# Redesigning a nanobody against a bacterial DUF1840 protein

A lysine stands out on one helix of our target, a bacterial DUF1840 domain-containing protein. It offers a binder both a long hydrocarbon stem and a positively charged tip. The site also takes in hydrophobic residues on the same helix, a second helical stretch rich in alanine, and a loop with several acidic side chains.

The target sequence is: MITFKSKVSGDINYHTKVGLALLTMMGRDHKVPSAMYANDIPAALSRLQLELAKAAEAAAEDATAAAEQQEKASQAESQRSNNEEEKTDPISLTVRAEPLLKLLQQAQQANVGLMWE

The starting nanobody is: EVQLVESGGGLVQPGGSLRLSCAASGFLSILLIVIGWVRRAPGKGEELVARIDPLYDRTSYADSVKGRFTISADISKNTAYLQMNSLRVEDTAVYYCARLRKGGLLSVLNVDYWGQGTLVTVSS

Structure prediction before any mutation:
């Protein structure tokens, strides 16, 4: 469990792997506990927004490619594939990141830092 | 830019074990991708033998290797592994670490990046 804390918001909890993925998207290493000074927040927020947008674009491309693979497999009976389909994730990383995005935006506006543990 | 580097191939006797490693380097975290192992045996096409999505701890295996091979990930080392047990002569192949598109079939058609490969020879 990774918990993000700041004066501007209540604590925001993530499962460890999700929290580490979000830290990566902010351009941070995986050291826990750690902190971010107010001056570093604008860059981290911009990086996170960019990485989330890249992930959303990639997910849209993957969904299109998966639909095409399933159509092609059905037509060809897919004798050379294992036909096992990866189950789709019910909650995207973009949706899970929304609380952290709001925390970063509020911290930037208030010019205060945050920490995580 | 994705760089996936395989290691751990070699010569092993039937019934033996071998562990392959796939190190992700550069700015890539394995938490953000789906990693697979593809093998190319002499005289055969490519077969995707194992897949892991480390973020969700989801794994899948080809029927040919279920119960013998285990794919795993070590986030702190940014490395995926393929533990191969009870090896058979027919497991002889070049093994490639690969990045896979999310949500697709367990199929080589879902590969969007290939490593350079590591040779595994199972022989007496």
């Amino acid at each position: 469990m990774i918990t993000f804390k700041s004066k501007v918001s209540g604590d925001i909890n993530y499962h460890t792997k999700v929290g580490l993925a979000l830290l990566t998207m902010m351009g941070r290493d995986h050291k826990v506990p750690s902190a971010m000074y107010a001056n570093d927040i604008p860059a981290a927020l911009s990086r996170l927004q960019l990485e989330l947008a890249k992930a959303a674009e990639a997910a849209a491309e993957d969904a299109t490619a998966a639909a095409e693979q399933q159509e092609k497999a059905s037509q060809a009976e897919s004798q050379r594939s294992n036909n096992e389909e990866e189950k789709t994730d019910p909650i995207s990383l973009t949706v899970r990141a929304e609380p952290l995005l709001k925390l970063l935006q509020q911290a930037q506006q208030a010019n205060v830092g945050l920490m995580w543990e | 830019e994705v760089q996936l580097v395989e290691s751990g191939g070699g010569l092993v006797q039937p019934g033996g074990s071998l562990r392959l490693s796939c190190a992700a380097s550069g700015f890539l975290s394995i938490l953000l991708i789906v990693i697979g192992w593809v093998r190319r045996a002499p005289g055969k096409g490519e077969e995707l033998v194992a897949r892991i999505d480390p973020l969700y701890d989801r794994t899948s295996y080809a029927d040919s290797v279920k119960g013998r091979f285990t794919i795993s990930a070590d986030i702190s080392k940014n490395t995926a592994y393929l533990q191969m047990n009870s090896l058979r002569v027919e497991d002889t192949a070049v093994y490639y670490c690969a990045r896979l598109r999310k949500g697709g079939l367990l199929s080589v058609l879902n590969v969007d990046y290939w490593g350079q490969g590591t040779l595994v020879t199972v022989s007496s």

Nothing here is measured at the bench: the structures and the effects on binding are all computed. Residues are numbered sequentially along each chain, not by an antibody scheme.

Every change is made in the nanobody, whose binding loops are CDR1, CDR2 and CDR3. Each mutant is built on and compared with the reference, meaning the best design so far.

## Arg101Asn + Leu105Tyr + Leu106Tyr

In CDR3, Arg101 rests against target Asp62. Leu105 touches target Gln69, Asn83 and Glu85, Leu106 touches target Asn82 and Glu84, and both leucines make backbone hydrogen bonds. Tighter or looser binding after replacing all three?

Result: Looser, the model predicts. It finds no convincing placement for this mutant, and the loss cannot be pinned on any one change.

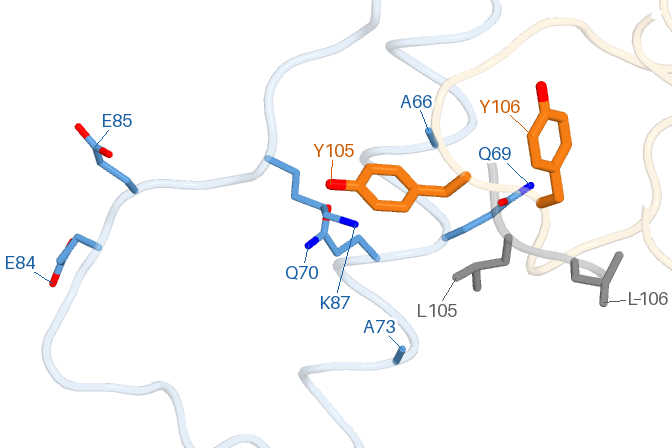
Leu105Tyr and Leu106Tyr are shown near target Gln69, Glu84 and Glu85, with old side chains in gray, new ones in orange and target residues in blue. Each close-up shows one of several predicted models, with close polar atoms joined by dashes; a bond that most other predictions lack is treated as absent in the text.

## Lys102Tyr

Lys102 in CDR3 hydrogen-bonds to target Asp62 through its backbone. Is the tyrosine mutant a poorer binder than the reference?

Result: Yes, a poorer one in the prediction, with no reliable structure. Tyrosine has the same backbone, so the loss may reflect the value of a positive charge near an acidic surface, or a ring that fits badly.

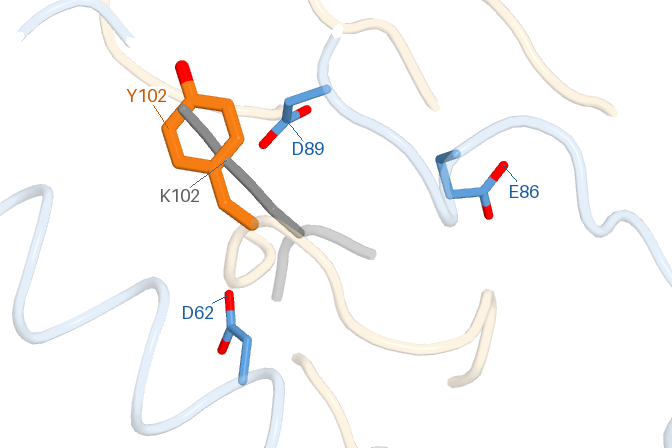
Lys102Tyr is shown with target Asp62, Glu86 and Asp89.

## Leu105Gly

Glycine removes the side chain that Leu105 lays against target Gln69, Asn83 and Glu85. Is that likely to hurt the interaction?

Result: Yes, it is expected to hurt. The binding geometry becomes uncertain, plausibly because the loop loses contact surface and gains flexibility.

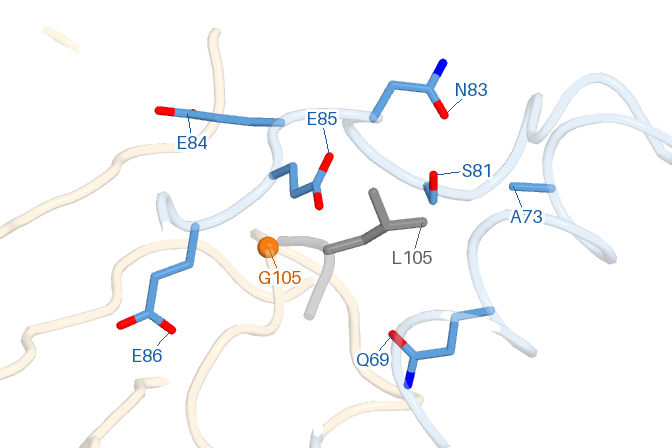
Leu105Gly is overlaid on the earlier design's pose, near target Gln69, Asn83 and Glu85.

## Pro54Asp

Pro54 in CDR2 makes a backbone hydrogen bond to target Lys17, the lysine we began with. Does aspartate here help or harm binding?

Result: It helps, by the model's estimate, and this mutant becomes the reference. Asp54 keeps the backbone bond and adds a salt bridge to Lys17, the likely source of the gain. Framework Ile75 now meets that lysine too, while binder Leu106 loses its backbone bond to target Glu84 and binder Asn110 eases away from target Gln69.

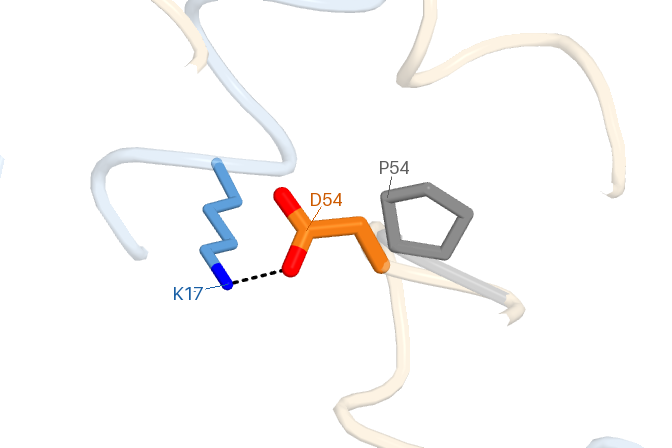
Pro54Asp is shown beside target Lys17.

## Arg58Tyr

In the new reference, Arg58 of CDR2 lies against target Lys87, hydrogen-bonds to the backbone of Lys87 and Thr88, and forms a salt bridge with Asp89 in the same target loop. Tighter or looser with tyrosine?

Result: Predicted binding is far looser, and no trustworthy complex emerges. Tyrosine lacks arginine's charge and its fan of hydrogen-bond donors, which probably suit this acidic loop and its backbone.

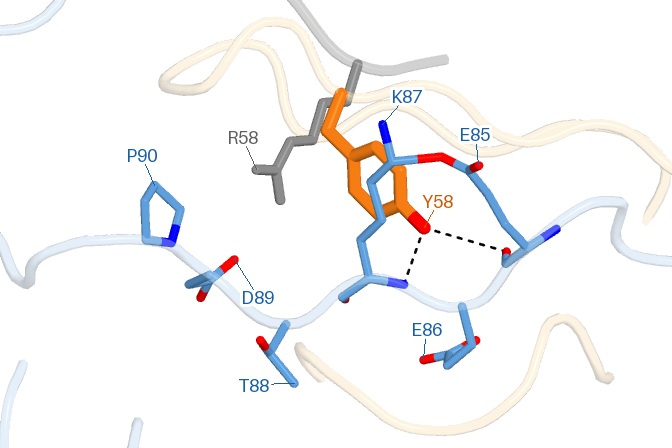
Arg58Tyr is shown with the target loop from Glu85 to Pro90.

## Leu105Asn

Binder Leu105 now sits against target Gln69 and Glu85. Asparagine is similar in size but polar. Does it make a poorer binder than the reference?

Result: Yes, the computed binding is poorer. The model cannot place this mutant with confidence. In this version of CDR3, leucine's nonpolar surface may be hard to replace.

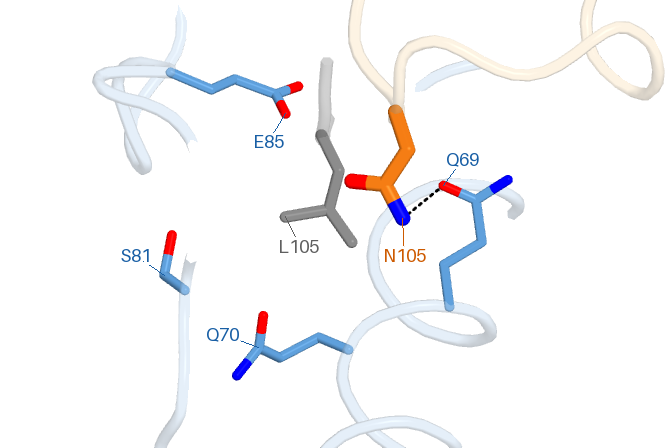
Leu105Asn is shown with target Gln69, Gln70, Ser81 and Glu85.

## Leu31Phe + Arg51Lys + Asn110Asp

Leu31 in CDR1 nestles against target Lys17 and Leu20. Arg51 in CDR2 only grazes target Glu84, Glu85 and Glu86, and Asn110 in CDR3 just reaches target Gln69. Are these three changes likely to hurt?

Result: Yes, they are predicted to hurt badly, leaving no dependable structure. A bulkier ring at 31 or an extra negative charge at 110 could be responsible, but neither can be separated from the other or from the change at 51.

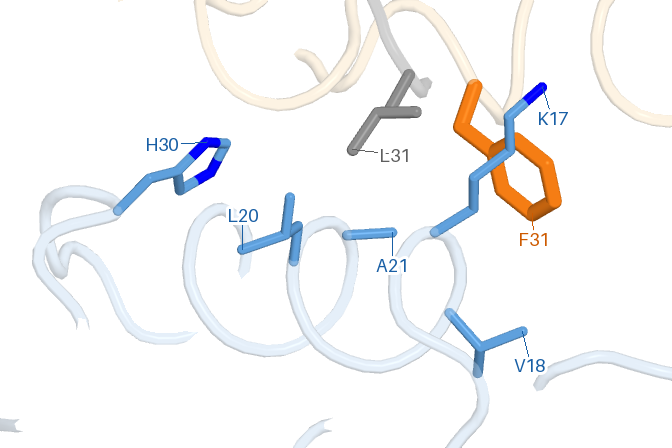
Leu31Phe is shown with target Lys17, Leu20, Ala21 and His30.

## Tyr56Arg

Tyr56 in CDR2 leans on target Asp89, and arginine would bring an opposite charge to that spot. Does it help or harm?

Result: It harms predicted binding. No clear docking arrangement appears, so there is no evidence of a new salt bridge. The flat ring may fit this loop better than a flexible, charged chain.

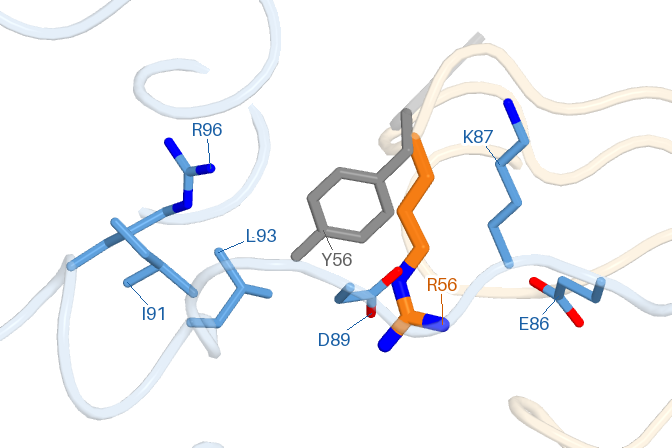
Tyr56Arg is overlaid on the earlier design's pose, near target Asp89, Ile91, Leu93 and Arg96.

## Gly103Ile + Gly104Pro + Leu105Asn

In CDR3, Gly103 makes a backbone hydrogen bond to target Glu86, Gly104 skims target Ala66, Glu85 and Glu86, and Leu105 contacts target Gln69 and Glu85. Tighter or looser after rewriting this stretch?

Result: Tighter in the model, and all three changes join Asp54 in the reference. Ile103 lies across Asp62, Ala65 and Ala66 on the target helix, Asn105 hydrogen-bonds to target Gln69, and Pro104 has no lasting contact. Binder Tyr56 gains a hydrogen bond to the backbone of target Ile91, and binder Asp53 is no longer close to the like charge of target Asp89.

This stretch appears to trade the target's loop for its helix, where small alanines leave room for a branched hydrophobic side chain. Leu105Asn loses on its own yet belongs to this winning set, so its value may depend on its neighbours.

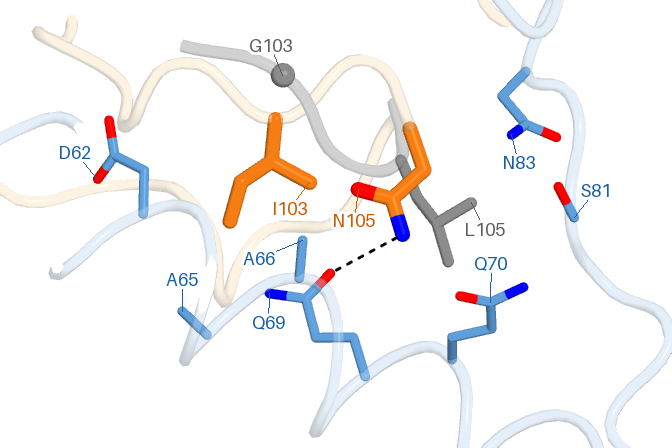
Gly103Ile and Leu105Asn are shown with target Asp62, Ala65, Ala66 and Gln69.

## Ile103Gly

This change restores glycine where Ile103 covers target Asp62, Ala65 and Ala66, while keeping binder Pro104 and Asn105. Is the mutant a poorer binder?

Result: Yes, it is predicted to be far poorer. Gly103 hardly reaches target Asp62. Binder Pro104 settles onto target Ala66, but binder Leu55 loses target Leu93. The reversal isolates isoleucine as important to the new loop, probably through its fit on the helix.

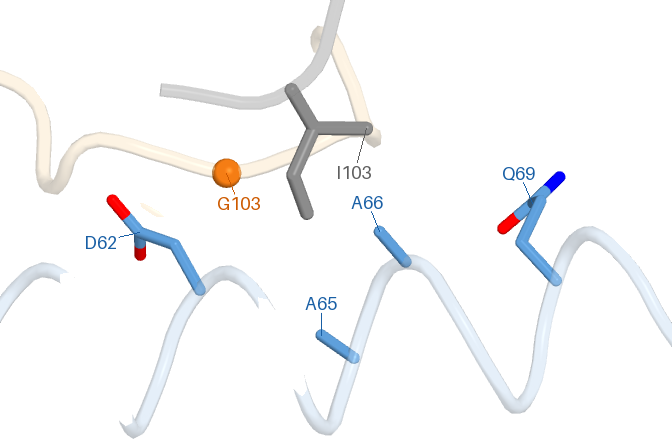
Ile103Gly is shown with target Asp62, Ala65, Ala66 and Gln69.

## Arg51Ser

Arg51 in CDR2 forms a salt bridge with target Glu86 in the starting design, but has no consistent target contact in the reference. Is serine likely to hurt?

Result: Yes, the model expects it to. Ser51 has no consistent contact either. Binder Arg101 gains a salt bridge to target Glu61, but binder Lys102 and Asn110 lose their hydrogen bonds to target Asp62 and Gln69, respectively. The effect seems indirect, with Arg51 perhaps helping to position CDR3.

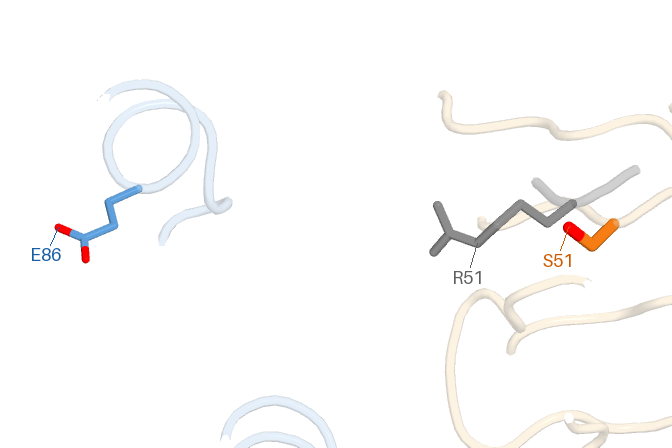
Arg51Ser is shown with target Glu86.

## Ile103Thr

Threonine is branched like isoleucine, but smaller and polar. Does it help or harm where Ile103 meets target Asp62, Ala65 and Ala66?

Result: It harms computed binding. Thr103 only brushes those residues and target Gln69, and binder Arg101 loses its close packing with target Asp62. Together with the glycine mutant, this suggests that the position needs hydrophobic bulk.

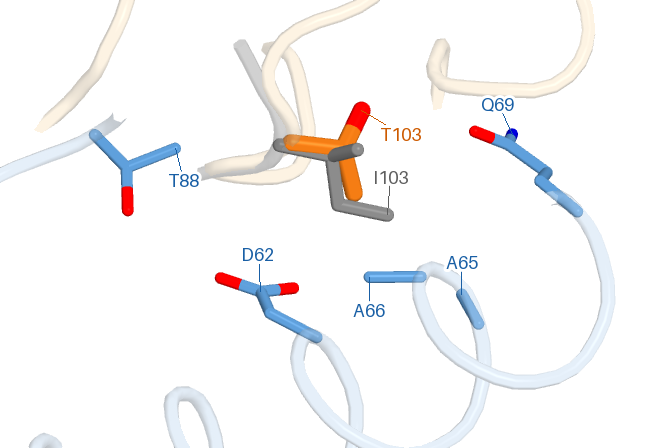
Ile103Thr is shown with target Asp62, Ala65, Ala66 and Gln69.

## Leu31Gln

Leu31 in CDR1 still rests on target Lys17 and Leu20. Tighter or looser with glutamine?

Result: Much looser, according to the prediction, and the complex has no well-defined geometry. A polar amide probably suits this nonpolar patch poorly. Phenylalanine also appears in a losing mutant, so shape may matter too, though other changes cloud that comparison.

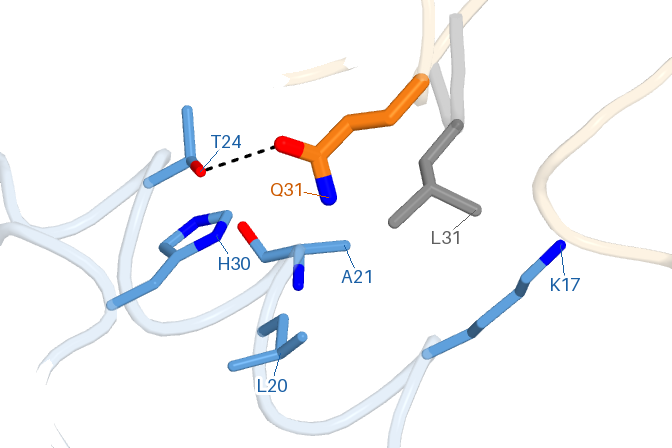
Leu31Gln is shown with target Lys17, Leu20, Ala21 and Thr24.

## Pro104Gly

Pro104 in CDR3 has no steady partner on the target. Is the glycine mutant a poorer binder than the reference?

Result: Yes, poorer as modelled. Gly104 makes only glancing contact with target Ala66 and Glu86. Binder Arg101 and Ile103 lose packing on target Asp62 and Ala65, respectively, and binder Asn105 loses its bond to target Gln69. Proline's rigid backbone probably holds these neighbours in place.

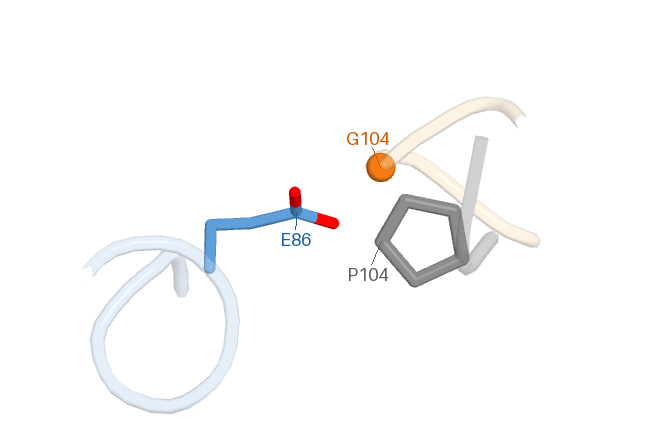
Pro104Gly is shown with target Glu86.

## Ser107Tyr

Ser107 in CDR3 lightly touches target Gln69. Is a much larger tyrosine likely to hurt the interaction?

Result: Yes, weaker binding is predicted. Tyr107 merely grazes target Gln69 and Ala73, and the nanobody shifts. Binder Asn105 and Asn110 lose their hydrogen bonds to target Gln69, and binder Tyr56 loses its bond to target Ile91. Accommodating the ring seems to cost more than it offers.

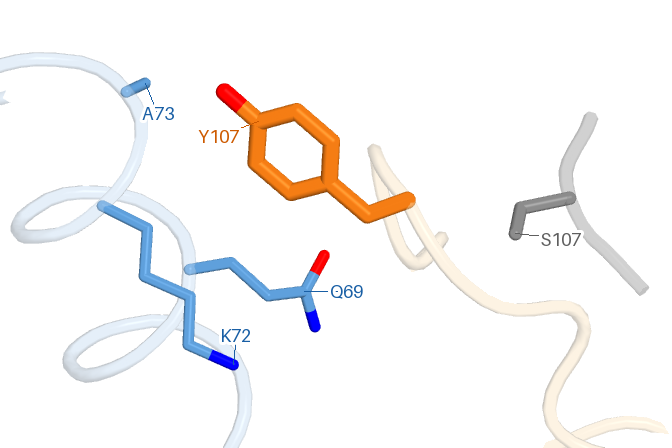
Ser107Tyr is shown near target Gln69, Lys72 and Ala73, with the old binder overlaid on the new pose.

## Arg101Tyr

Arg101 in CDR3 both lies against target Asp62 and forms a salt bridge with it. Does tyrosine help or harm?

Result: It harms predicted binding severely, and the model settles on no firm placement. Tyrosine supplies bulk but no charge, which points to the salt bridge as the likely loss.

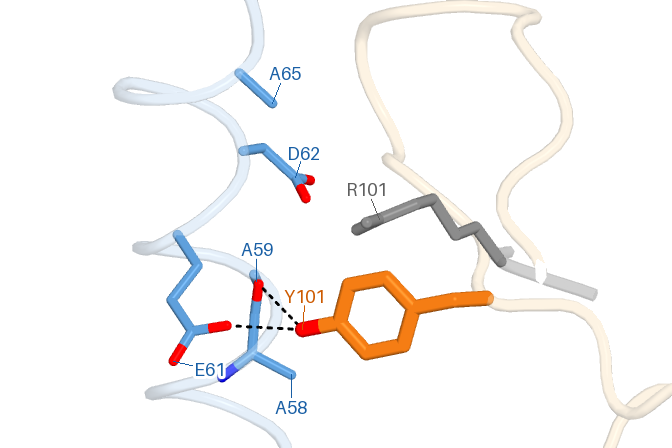
Arg101Tyr is shown with target Glu61, Asp62 and Ala65.

## Arg101Gly

Glycine removes altogether the side chain with which Arg101 engages target Asp62. Is this a poorer binder than the reference?

Result: Yes, far poorer by computation, again without a credible structure. With both a large and a tiny replacement losing, crowding alone is an unlikely explanation. Arginine's charge and reach probably matter.

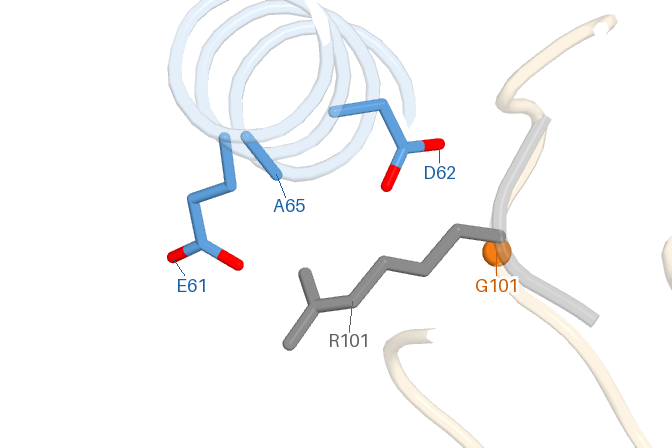
Arg101Gly is shown with target Glu61, Asp62 and Ala65.

## Asp112Gln

Asp112, near the end of CDR3, makes no stable contact with the target. Is neutral glutamine likely to hurt the interaction?

Result: No, it is predicted to help greatly, and the mutant becomes the reference. Gln112 only just touches target Asp62, so direct contacts do not explain the gain. Removing a negative charge may ease repulsion from the acidic helix or alter the shape of CDR3.

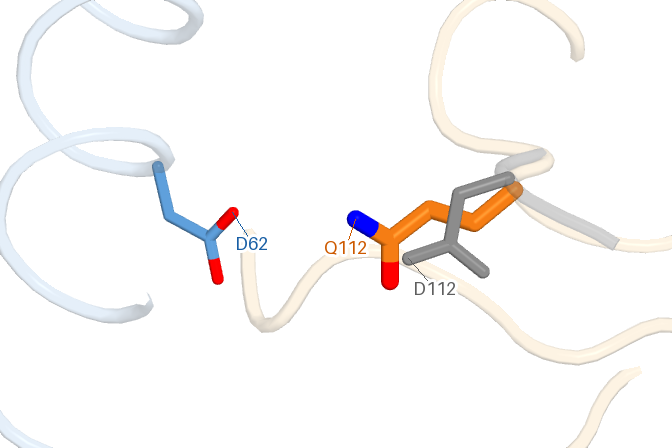
Asp112Gln is shown with target Asp62.

## The final design

The best design carries Pro54Asp + Gly103Ile + Gly104Pro + Leu105Asn + Asp112Gln. Its predicted binding is far better than that of the starting nanobody, and its interface is modelled with confidence.

Its sequence is: EVQLVESGGGLVQPGGSLRLSCAASGFLSILLIVIGWVRRAPGKGEELVARIDDLYDRTSYADSVKGRFTISADISKNTAYLQMNSLRVEDTAVYYCARLRKIPNLSVLNVQYWGQGTLVTVSS

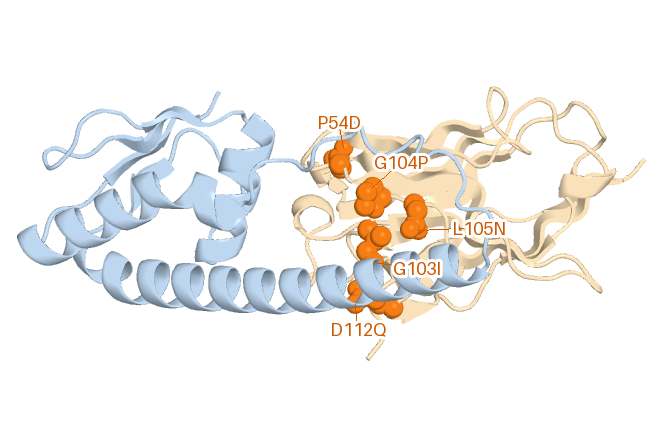
The whole final complex is shown with the target in pale blue, the binder in pale orange and the side chains that differ from the start as orange spheres.

## What this target wants from a binder

Around target Lys17, the predictions favor acidic partners for the charge, supplied by binder Asp54 and Asp57, and aliphatic packing from binder Leu31, Leu55 and Ile75. Binder Leu31 and Leu32 also cover the target helix from Leu20 to Met25.

On the alanine-rich helix, they favor a long positive side chain at binder position 101 for target Asp62, and a bulky hydrophobic one at 103 over target Ala65 and Ala66. Proline at binder position 104 appears to brace the loop, while binder Asn105 and Asn110 offer hydrogen bonds to target Gln69. Neutral glutamine is strongly preferred to aspartate at binder position 112.

Along the target loop from Thr88 to Ile91, they favor keeping binder Tyr56 and Arg58, which bond to the target backbone and rest on its Pro90.

The predictions argue against a polar residue at binder position 31, a small one at 103, a large ring at 102 or 107, and giving up the arginines at 58 or 101. They also discourage trimming binder Arg51 or Pro104, which seem to support the interface without steadily touching the target.